# Reshaping a minibinder against a Tetrasphaera L,D-transpeptidase

Let's begin with a cysteine, set in a loop at the site we will be examining. Our target is an L,D-transpeptidase from Tetrasphaera, one of a family of enzymes that use a cysteine to cross-link the bacterial cell wall.

Here is the target, possibly a single domain of the protein: MKANRSMIGAAALALGLAVTIQAPAQAAEAKAADARVLAAQKIMLQYGIPTGTADGVSGPQTLRGLCTFRRMSGIGTSRAALDTKTYNTLVAYAKKYPRITDIPASSYLGNATYLVAQETCQAMVYVKNNRYQKAMAISTGVSGHATPNGRYVIGSTDRGWHCSSLYPEGCGTHNVGRFAYISNFGNMYNRRHITGAVYVHGSTDVPTYPASHGCIRVTVTDSDWMYDNVGTIPTYVTGAY

And here is our starting binder, with two helices and 79 residues: GERPLTPEEIEEKFERNKKEFKRLFRKMKSLLRKADRLLDKIEESGGKNEKAKREFERTMREFERTKRRAKRVFRKINV

A model of the two together, with the target as the first chain:
């Protein structure tokens, strides 16, 4: 109901008067996009880090991007807002490494080629021969259906849309009278097995937070990229949201 | 930006989408049963029942709309 938006508007009557009467310098800063946030977003997007849009506003997509970059550059793992250390590291990286593939990556448990699904960040990175290749937005299992941390090997791609065992009704061939049709209703695109009933798969819903029943969701576009580029390799699930 | 949903809200969304899909899937089957009966009427007339032909075309358009909607809803049954 619009009551929540109206309550935000009503709370804005108490708080909105303060916002609309801000001092000129604070009002100008509140109206203008934060220049350091904008610059950071542009650098992260240059690397293809899942950051959302470059609008100078630090939203959840920006925090995902910052967490991802901190991990890639070895300065931490956190969704904290942009700080000076992260900003300076981003600027230094942009000068030194024009592309994501120029950024060196350490071996992980002795492997130079691997995927890491980082649950803290809700991002997954692909490393090949100790060079970063791709950073992808993910959404992992929600509390109560957590994607288990561990060391795995990602399976080969099962192309197309597939049904999960959680709700198979929309799948398979259906007949009604003289009409025969295949539903092709799937909720797992280009799925790749990890462990038990957990897959990495393309999804139309990849928010910045854990929202699955255990699978690792990637975007449909990124799942196609993975089909074209990522073999059956070590895959690590680590961190916590 | 978006706020994180709670586990309860995520489960509620999952259940809503399951219910909506079930409704749409039942409607799809009902539309095909109707289409099948209309084909019987058309055949019985030797292809001359123009009213049944028009209703068949309307029924098939509604089926295709319902199928597209069902596909979108199914993809929201998150796993």
């Amino acid at each position: 109901m619009k009551a929540n938006r109206s309550m935000i508007g009503a709370a804005a009557l108490a708080l909105g008067l303060a916002v609309t009467i801000q001092a000129p310098a604070q009002a100008a800063e509140a109206k203008a996009a934060d220049a350091r946030v904008l610059a950071a977003q542009k650098i992260m997007l240059q690397y293809g880090i899942p950051t959302g849009t470059a609008d100078g506003v630090s939203g959840p997509q920006t925090l995902r991007g910052l967490c991802t970059f901190r991990r890639m550059s070895g300065i931490g793992t956190s969704r904290a807002a942009l700080d000076t250390k992260t900003y300076n590291t981003l600027v230094a990286y942009a000068k030194k490494y024009p592309r994501i593939t120029d950024i060196p990556a350490s071996s992980y448990l002795g492997n130079a080629t691997y995927l890491v699904a980082q649950e803290t960040c809700q991002a997954m990175v692909y490393v090949k021969n100790n060079r970063y290749q791709k950073a992808m937005a993910i959404s992992t299992g929600v509390s109560g259906h957590a994607t288990p941390n561990g060391r795995y090997v990602i399976g080969s791609t099962d192309r197309g849309w597939h049904c999960s065992s959680l709700y198979p009704e929309g799948c398979g061939t259906h007949n009604v009278g003289r009409f025969a049709y295949i539903s092709n209703f799937g909720n797992m695109y280009n799925r790749r097995h990890i462990t038990g009933a957990v897959y990495v798969h393309g999804s139309t819903d990849v928010p910045t937070y854990p929202a699955s029943h255990g699978c690792i969701r990637v975007t449909v576009t990124d799942s196609d990229w993975m089909y074209d580029n990522v073999g059956t390799i070590p895959t690590y699930v680590t961190g916590a949201y | 930006g978006e706020r994180p949903l709670t586990p309860e809200e995520i489960e509620e969304k999952f259940e809503r989408n399951k219910k909506e899909f079930k409704r749409l899937f039942r409607k799809m089957k009902s539309l095909l049963r109707k289409a099948d009966r209309l084909l019987d009427k058309i055949e019985e007339s030797g292809g001359k029942n123009e009213k049944a032909k028009r209703e068949f075309e309307r029924t098939m358009r509604e089926f295709e709309r319902t199928k597209r909607r069902a596909k979108r809803v199914f993809r929201k049954i998150n796993v």

Every structure and every change in binding that follows is a computed prediction, unconfirmed by measurement. In each round we compare a variant of the binder with the running best, which at first is the starting design.

## Round 1: P4E+F25K+L32A

The binder's Pro4, in its opening loop, rests against target Tyr209. Along helix 1, Phe25 meets the target's His174 and Phe185, and Leu32 meets its Val176, Phe179 and Tyr181.

Engineered into the running best, these substitutions are predicted to tighten binding, and we carry all three forward. Glu4 keeps Tyr209 and adds a hydrogen bond to target Tyr241. Lys25 lies along target Tyr181 and Ile182, while Ala32 only grazes the surface. The new hydrogen bond or the reduced bulk may help, but we cannot apportion the credit.

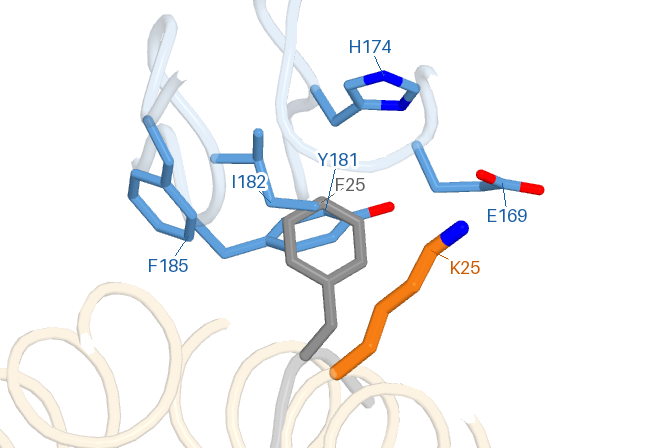
F25K beside target His174, Tyr181, Ile182 and Phe185, with the old side chain gray, the new one orange and target residues blue. In every panel, a dashed line is a polar contact in that particular model; the text counts only contacts that most of the models share.

## Round 2: F74W

Phe74, on the binder's helix 2, nestles among target Cys163, Tyr167, Glu169, Gly170 and the stretch from Phe185 to Asn187.

Computed against the running best, F74W is negative for binding, so we leave it behind. Tryptophan trades Cys163 for target Pro168, and binder Lys67 loses its hydrogen bond to the backbone of target Ala180. Perhaps the larger ring nudges the helix out of place.

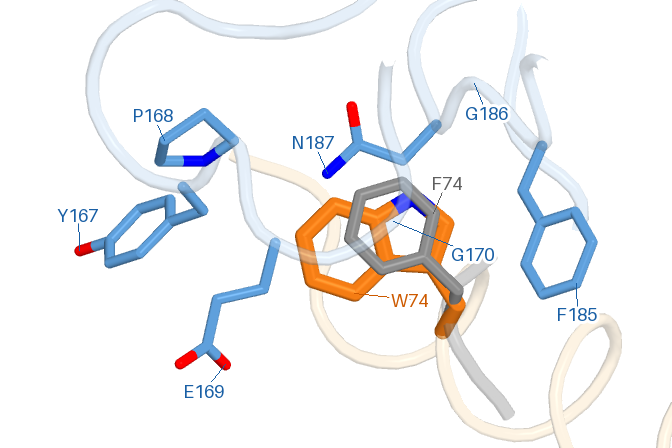
F74W among target Tyr167 to Gly170 and Phe185 to Asn187.

## Round 3: F74H

Stay with binder Phe74, between the target loops that carry Tyr167 and Phe185.

F74H is predicted to be affinity-enhancing, and it joins the running best. Histidine keeps most of the ring's neighbours and makes hydrogen bonds to the backbone of target Tyr167, Gly170 and Gly186. This pocket seems to suit a compact, polar ring that can satisfy backbone groups, as phenylalanine cannot, without tryptophan's bulk.

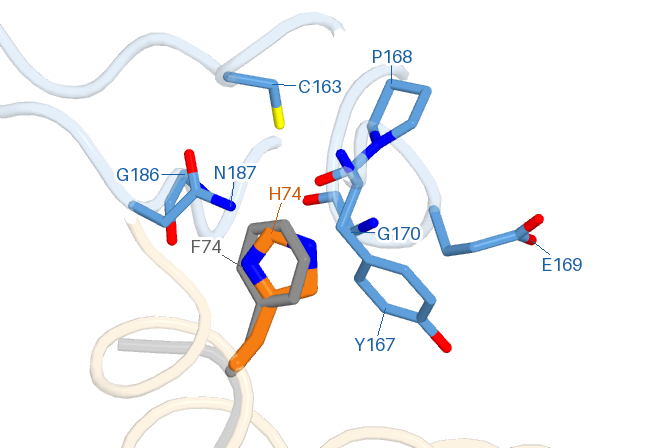
F74H with target Cys163, Tyr167, Gly170, Gly186 and Asn187.

## Round 4: F21S

Across on helix 1, binder Phe21 spans target Tyr167, Glu169, Gly170, Ile182 and Phe185.

As far as predicted binding goes, F21S is strongly detrimental, and we drop it. Serine reaches only Tyr167, and binder Lys25 loses the salt bridge it makes with target Glu169 in the running best. A small hydroxyl side chain probably leaves too much of this surface uncovered.

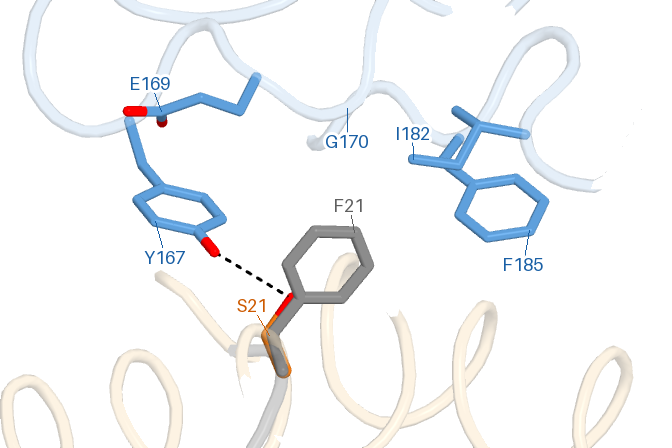
F21S facing target Tyr167, Glu169, Gly170, Ile182 and Phe185.

## Round 5: A70E

Ala70, on the binder's helix 2, just brushes target Phe185.

Built into the running best, A70E is expected to loosen binding greatly, so alanine stays. The glutamate reaches target Ser183, but binder Phe21 loses target Glu169, Ile182 and Phe185. A longer, charged side chain here may disturb the packing next door.

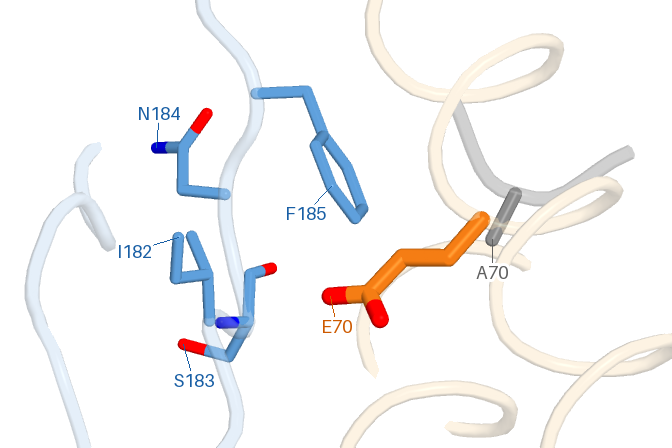
A70E near target Ile182, Ser183, Asn184 and Phe185.

## Round 6: V79I

Now we reach that cysteine. The binder's terminal Val79 touches target Cys215, along with Ser164, Leu166, Met188 and His213. Its backbone makes hydrogen bonds to target Ser212, His213 and Cys215.

The computed outcome for V79I is flat for binding, and we keep valine. Isoleucine makes the same contacts, which suggests that its extra carbon finds nothing new to hold.

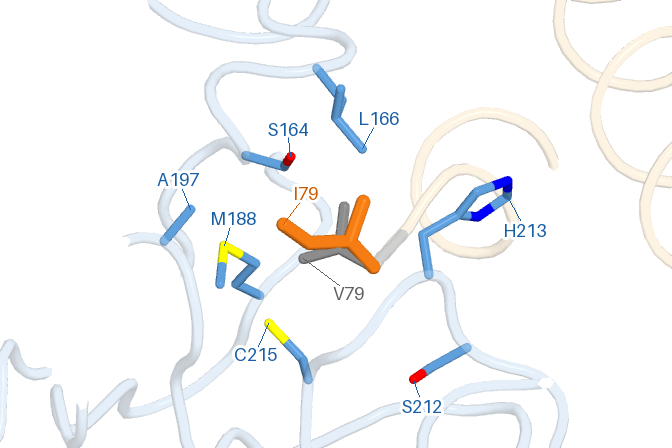
V79I among target Ser164, Leu166, Met188, His213 and Cys215.

## Round 7: F21G

Back to binder Phe21, whose ring reaches from target Tyr167 across to Ile182 and Phe185.

F21G is modelled as sharply affinity-lowering and is set aside. Glycine hardly reaches Tyr167, and binder His74 loses its hydrogen bonds to target Gly170 and Gly186. Removing the ring likely leaves a gap, and glycine may also weaken the helix.

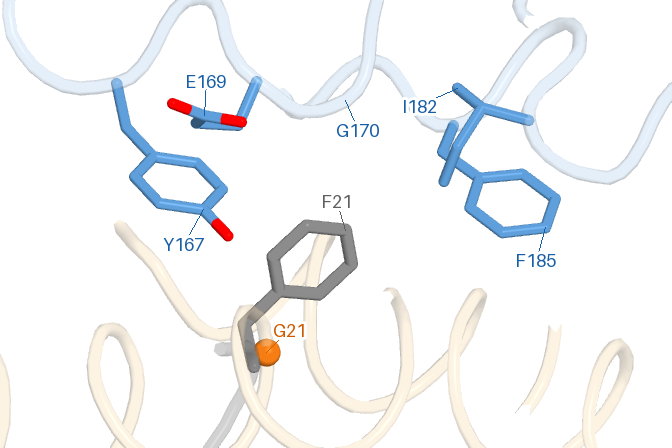
F21G opposite target Tyr167, Gly170, Ile182 and Phe185.

## Round 8: K13R

Lys13, early in the binder's helix 1, forms a salt bridge with target Asp205.

For predicted binding, K13R is neutral, and lysine remains. Arginine forms the same bridge, so either positive side chain appears to serve.

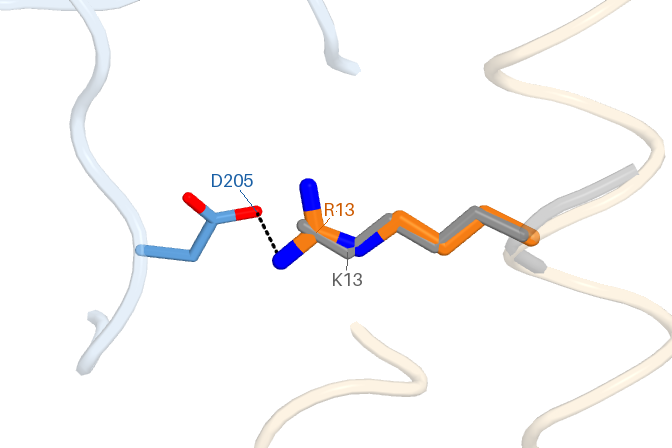
K13R beside target Asp205.

## Round 9: E2D

Glu2, in the binder's opening loop, only skims target Pro60 and Gln61.

Introduced into the running best, E2D is predicted to preserve binding, and it is not adopted. Aspartate retains just a glancing contact with Pro60. There was probably little here to lose.

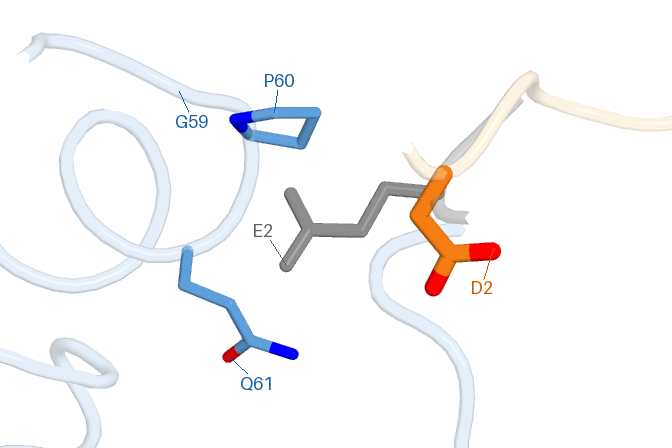
E2D near target Gly59, Pro60 and Gln61.

## Round 10: F21L

Consider binder Phe21 again, with its hydrophobic target neighbours Ile182 and Phe185 and the Tyr167 loop.

Computed against the running best, F21L is strongly negative for binding, so phenylalanine stays. Leucine touches only Tyr167, and binder His74 loses its hydrogen bond to target Gly170. Being hydrophobic is apparently insufficient: the reach and flat face of the ring seem to matter.

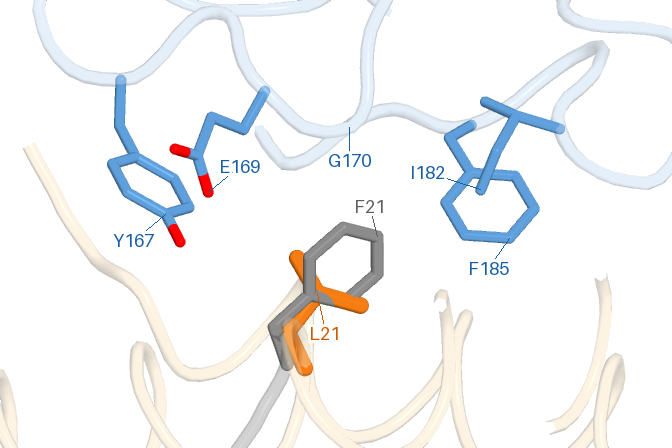
F21L with target Tyr167, Glu169, Ile182 and Phe185.

## Round 11: A32L+H74F+V79I

Binder Ala32 touches target Val176, His74 bonds to the target's loop backbones, and Val79 sits against its Cys215.

This variant is predicted to be strongly affinity-lowering, and we discard it. Leu32 regains target Phe179 and Tyr181, Phe74 lacks histidine's hydrogen bonds, and Ile79 gains target Tyr167 but loses packing with Leu166, Met188 and His213. Round 3 makes the loss of histidine a likely contributor. V79I was neutral alone, though it may behave differently in company.

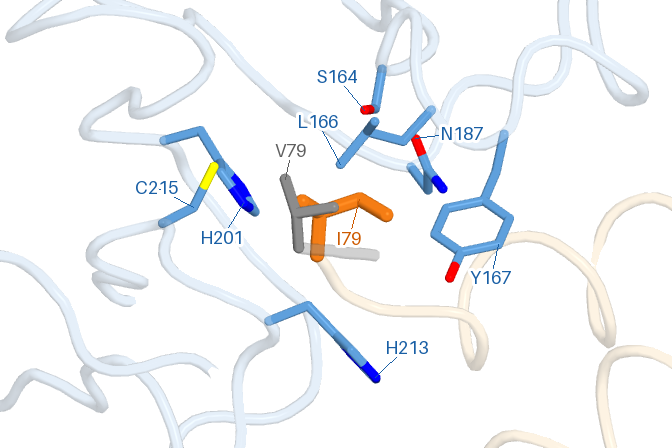
V79I with target Ser164, Leu166, Tyr167, His213 and Cys215.

## Round 12: L5I+F21W+M60R

The binder's loop residue Leu5 touches target Tyr209 and also makes a backbone hydrogen bond to it. Phe21 bridges target Tyr167 and Phe185, and Met60, on helix 2, leans on target Phe179.

As far as modelled binding goes, the combination is highly detrimental, and none of it is kept. Ile5 loses the hydrogen bond, Trp21 keeps its other neighbours but misses Phe185, and Arg60 finds no stable partner on the target. Lost packing against those phenylalanines could explain this, but we cannot single out one substitution.

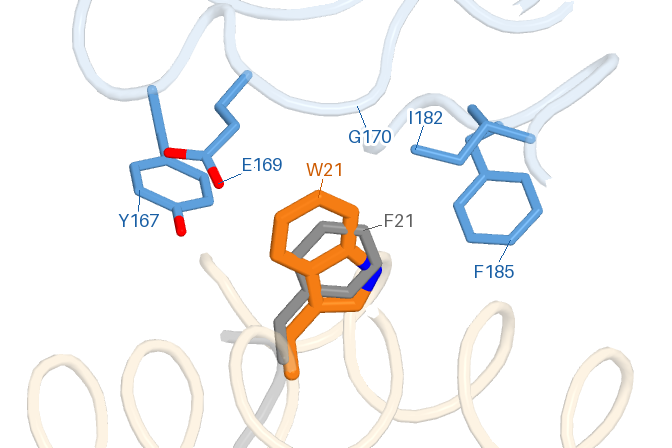
F21W among target Tyr167, Glu169, Gly170, Ile182 and Phe185.

## Round 13: K67D

Lys67, on the binder's helix 2, lies along target Phe185 and donates a hydrogen bond to the backbone of target Ala180.

Placed in the running best, K67D is predicted to loosen binding greatly, so we retain lysine. Aspartate scarcely meets Phe185, and the hydrogen bond disappears. Lysine probably does two jobs, with its carbon chain covering the ring and its amine reaching the backbone, and aspartate is equipped for neither.

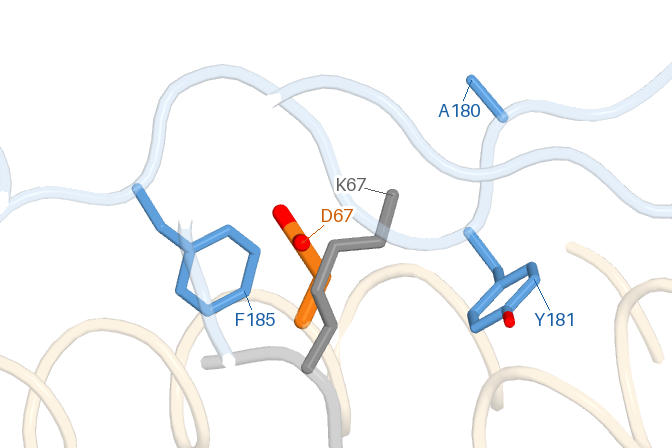
K67D beside target Ala180, Tyr181 and Phe185.

## Round 14: E4L+R33Y+D36P

Binder Glu4 touches target Tyr209 and bonds to Tyr241. On helix 1, Arg33 meets target Val176, while Asp36 touches target Gly177 and Phe179 and holds Arg178 through a salt bridge and hydrogen bonds.

The computed outcome is strongly negative for binding, and the running best stands. Leu4 loses Tyr241, Tyr33 still meets Val176, and Pro36 retains only Phe179. Proline is a plausible culprit, since it gives up Arg178 and tends to kink helices, but it is not tested alone.

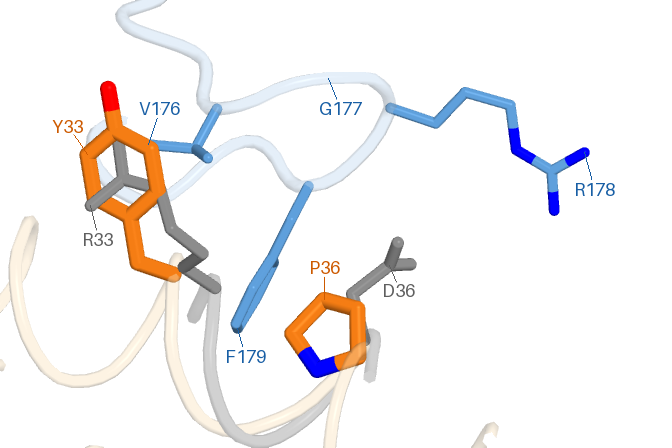
D36P and R33Y along target Val176, Gly177, Arg178 and Phe179.

## Round 15: K25L

Binder Lys25 pairs with target Glu169 while lying against target Tyr181 and Ile182.

K25L is modelled as strongly affinity-lowering, so lysine stays. Leucine touches only target Gly170. Binder Lys22 takes over the bridge to Glu169, apparently without making up the loss, so lysine's long reach at position 25 may matter alongside its charge.

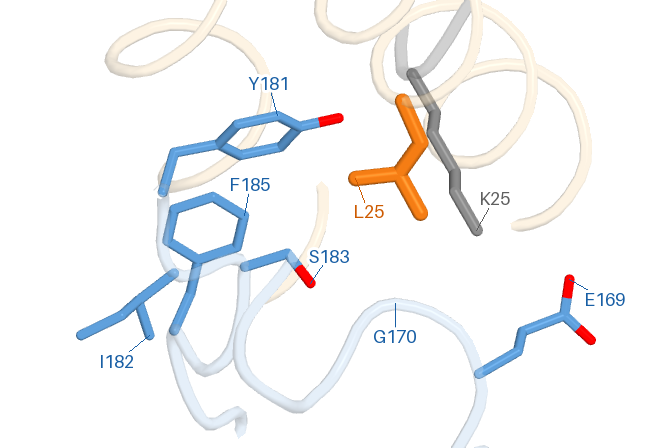
K25L near target Glu169, Gly170, Tyr181 and Ile182.

## Round 16: R3W+K13V+F21Y

The binder's loop residue Arg3 grazes target Tyr209, Lys13 pairs with target Asp205, and Phe21 fills the space between target Tyr167 and Phe185.

For predicted binding, this set is detrimental, and we leave it out. Trp3 remains marginal, Val13 loses the salt bridge, and Tyr21 keeps target Tyr167, Glu169 and Phe185 but loses Gly170 and Ile182. The missing charge, the added hydroxyl or both could be responsible.

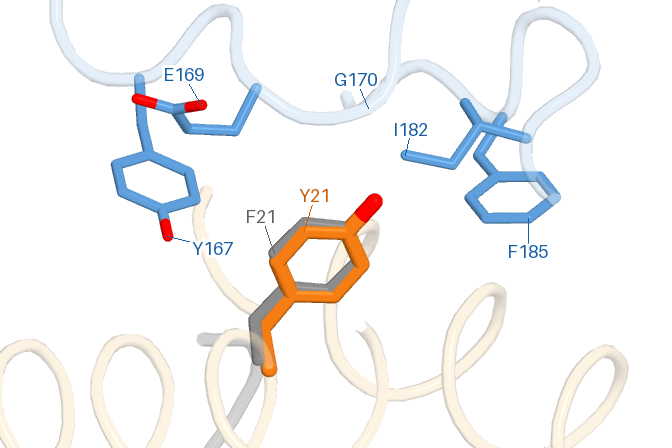
F21Y facing target Tyr167, Glu169, Gly170, Ile182 and Phe185.

## The resulting design: P4E+F25K+L32A+F74H

The overall best comes from round 3, and it is predicted to bind far better than the starting design, with a confidently modelled interface.

Here is its sequence: GERELTPEEIEEKFERNKKEFKRLKRKMKSLARKADRLLDKIEESGGKNEKAKREFERTMREFERTKRRAKRVHRKINV

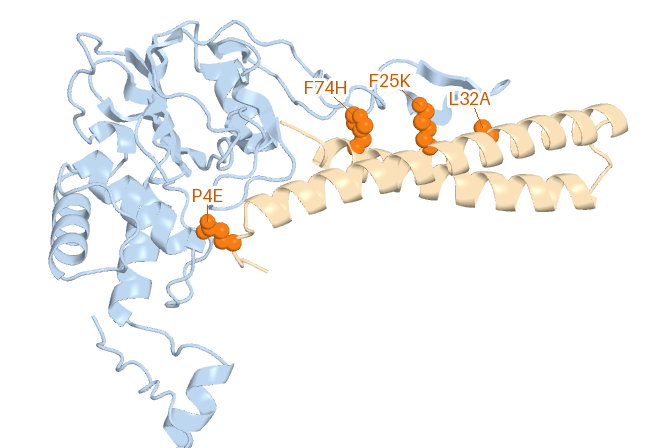
The whole final complex, target pale blue and binder pale orange, with the side chains from P4E+F25K+L32A+F74H as orange spheres.

## What does this target want?

At the centre, between target Tyr167 and Phe185, the predictions favor two binder rings: phenylalanine at 21 for broad packing, and histidine at 74 for hydrogen bonds to the target's backbone. Around them they favor long, positive lysines at 25 and 67, and a small alanine at 70.

Farther out, the favored design keeps lysine at 13 facing target Asp205 and valine at 79 beside target Cys215, with arginine and isoleucine, respectively, tolerated as single substitutions. It also keeps Glu4 by target Tyr241, Ala32 by target Val176, Asp36 by target Arg178 and Met60 by target Phe179, although our evidence for these comes only from combined substitutions.

The predictions disfavor small or aliphatic side chains at 21, tryptophan at 74, leucine at 25, and acids at 67 or 70. Above all, they favor keeping the central group intact, because a change to one member often costs its neighbours their contacts too.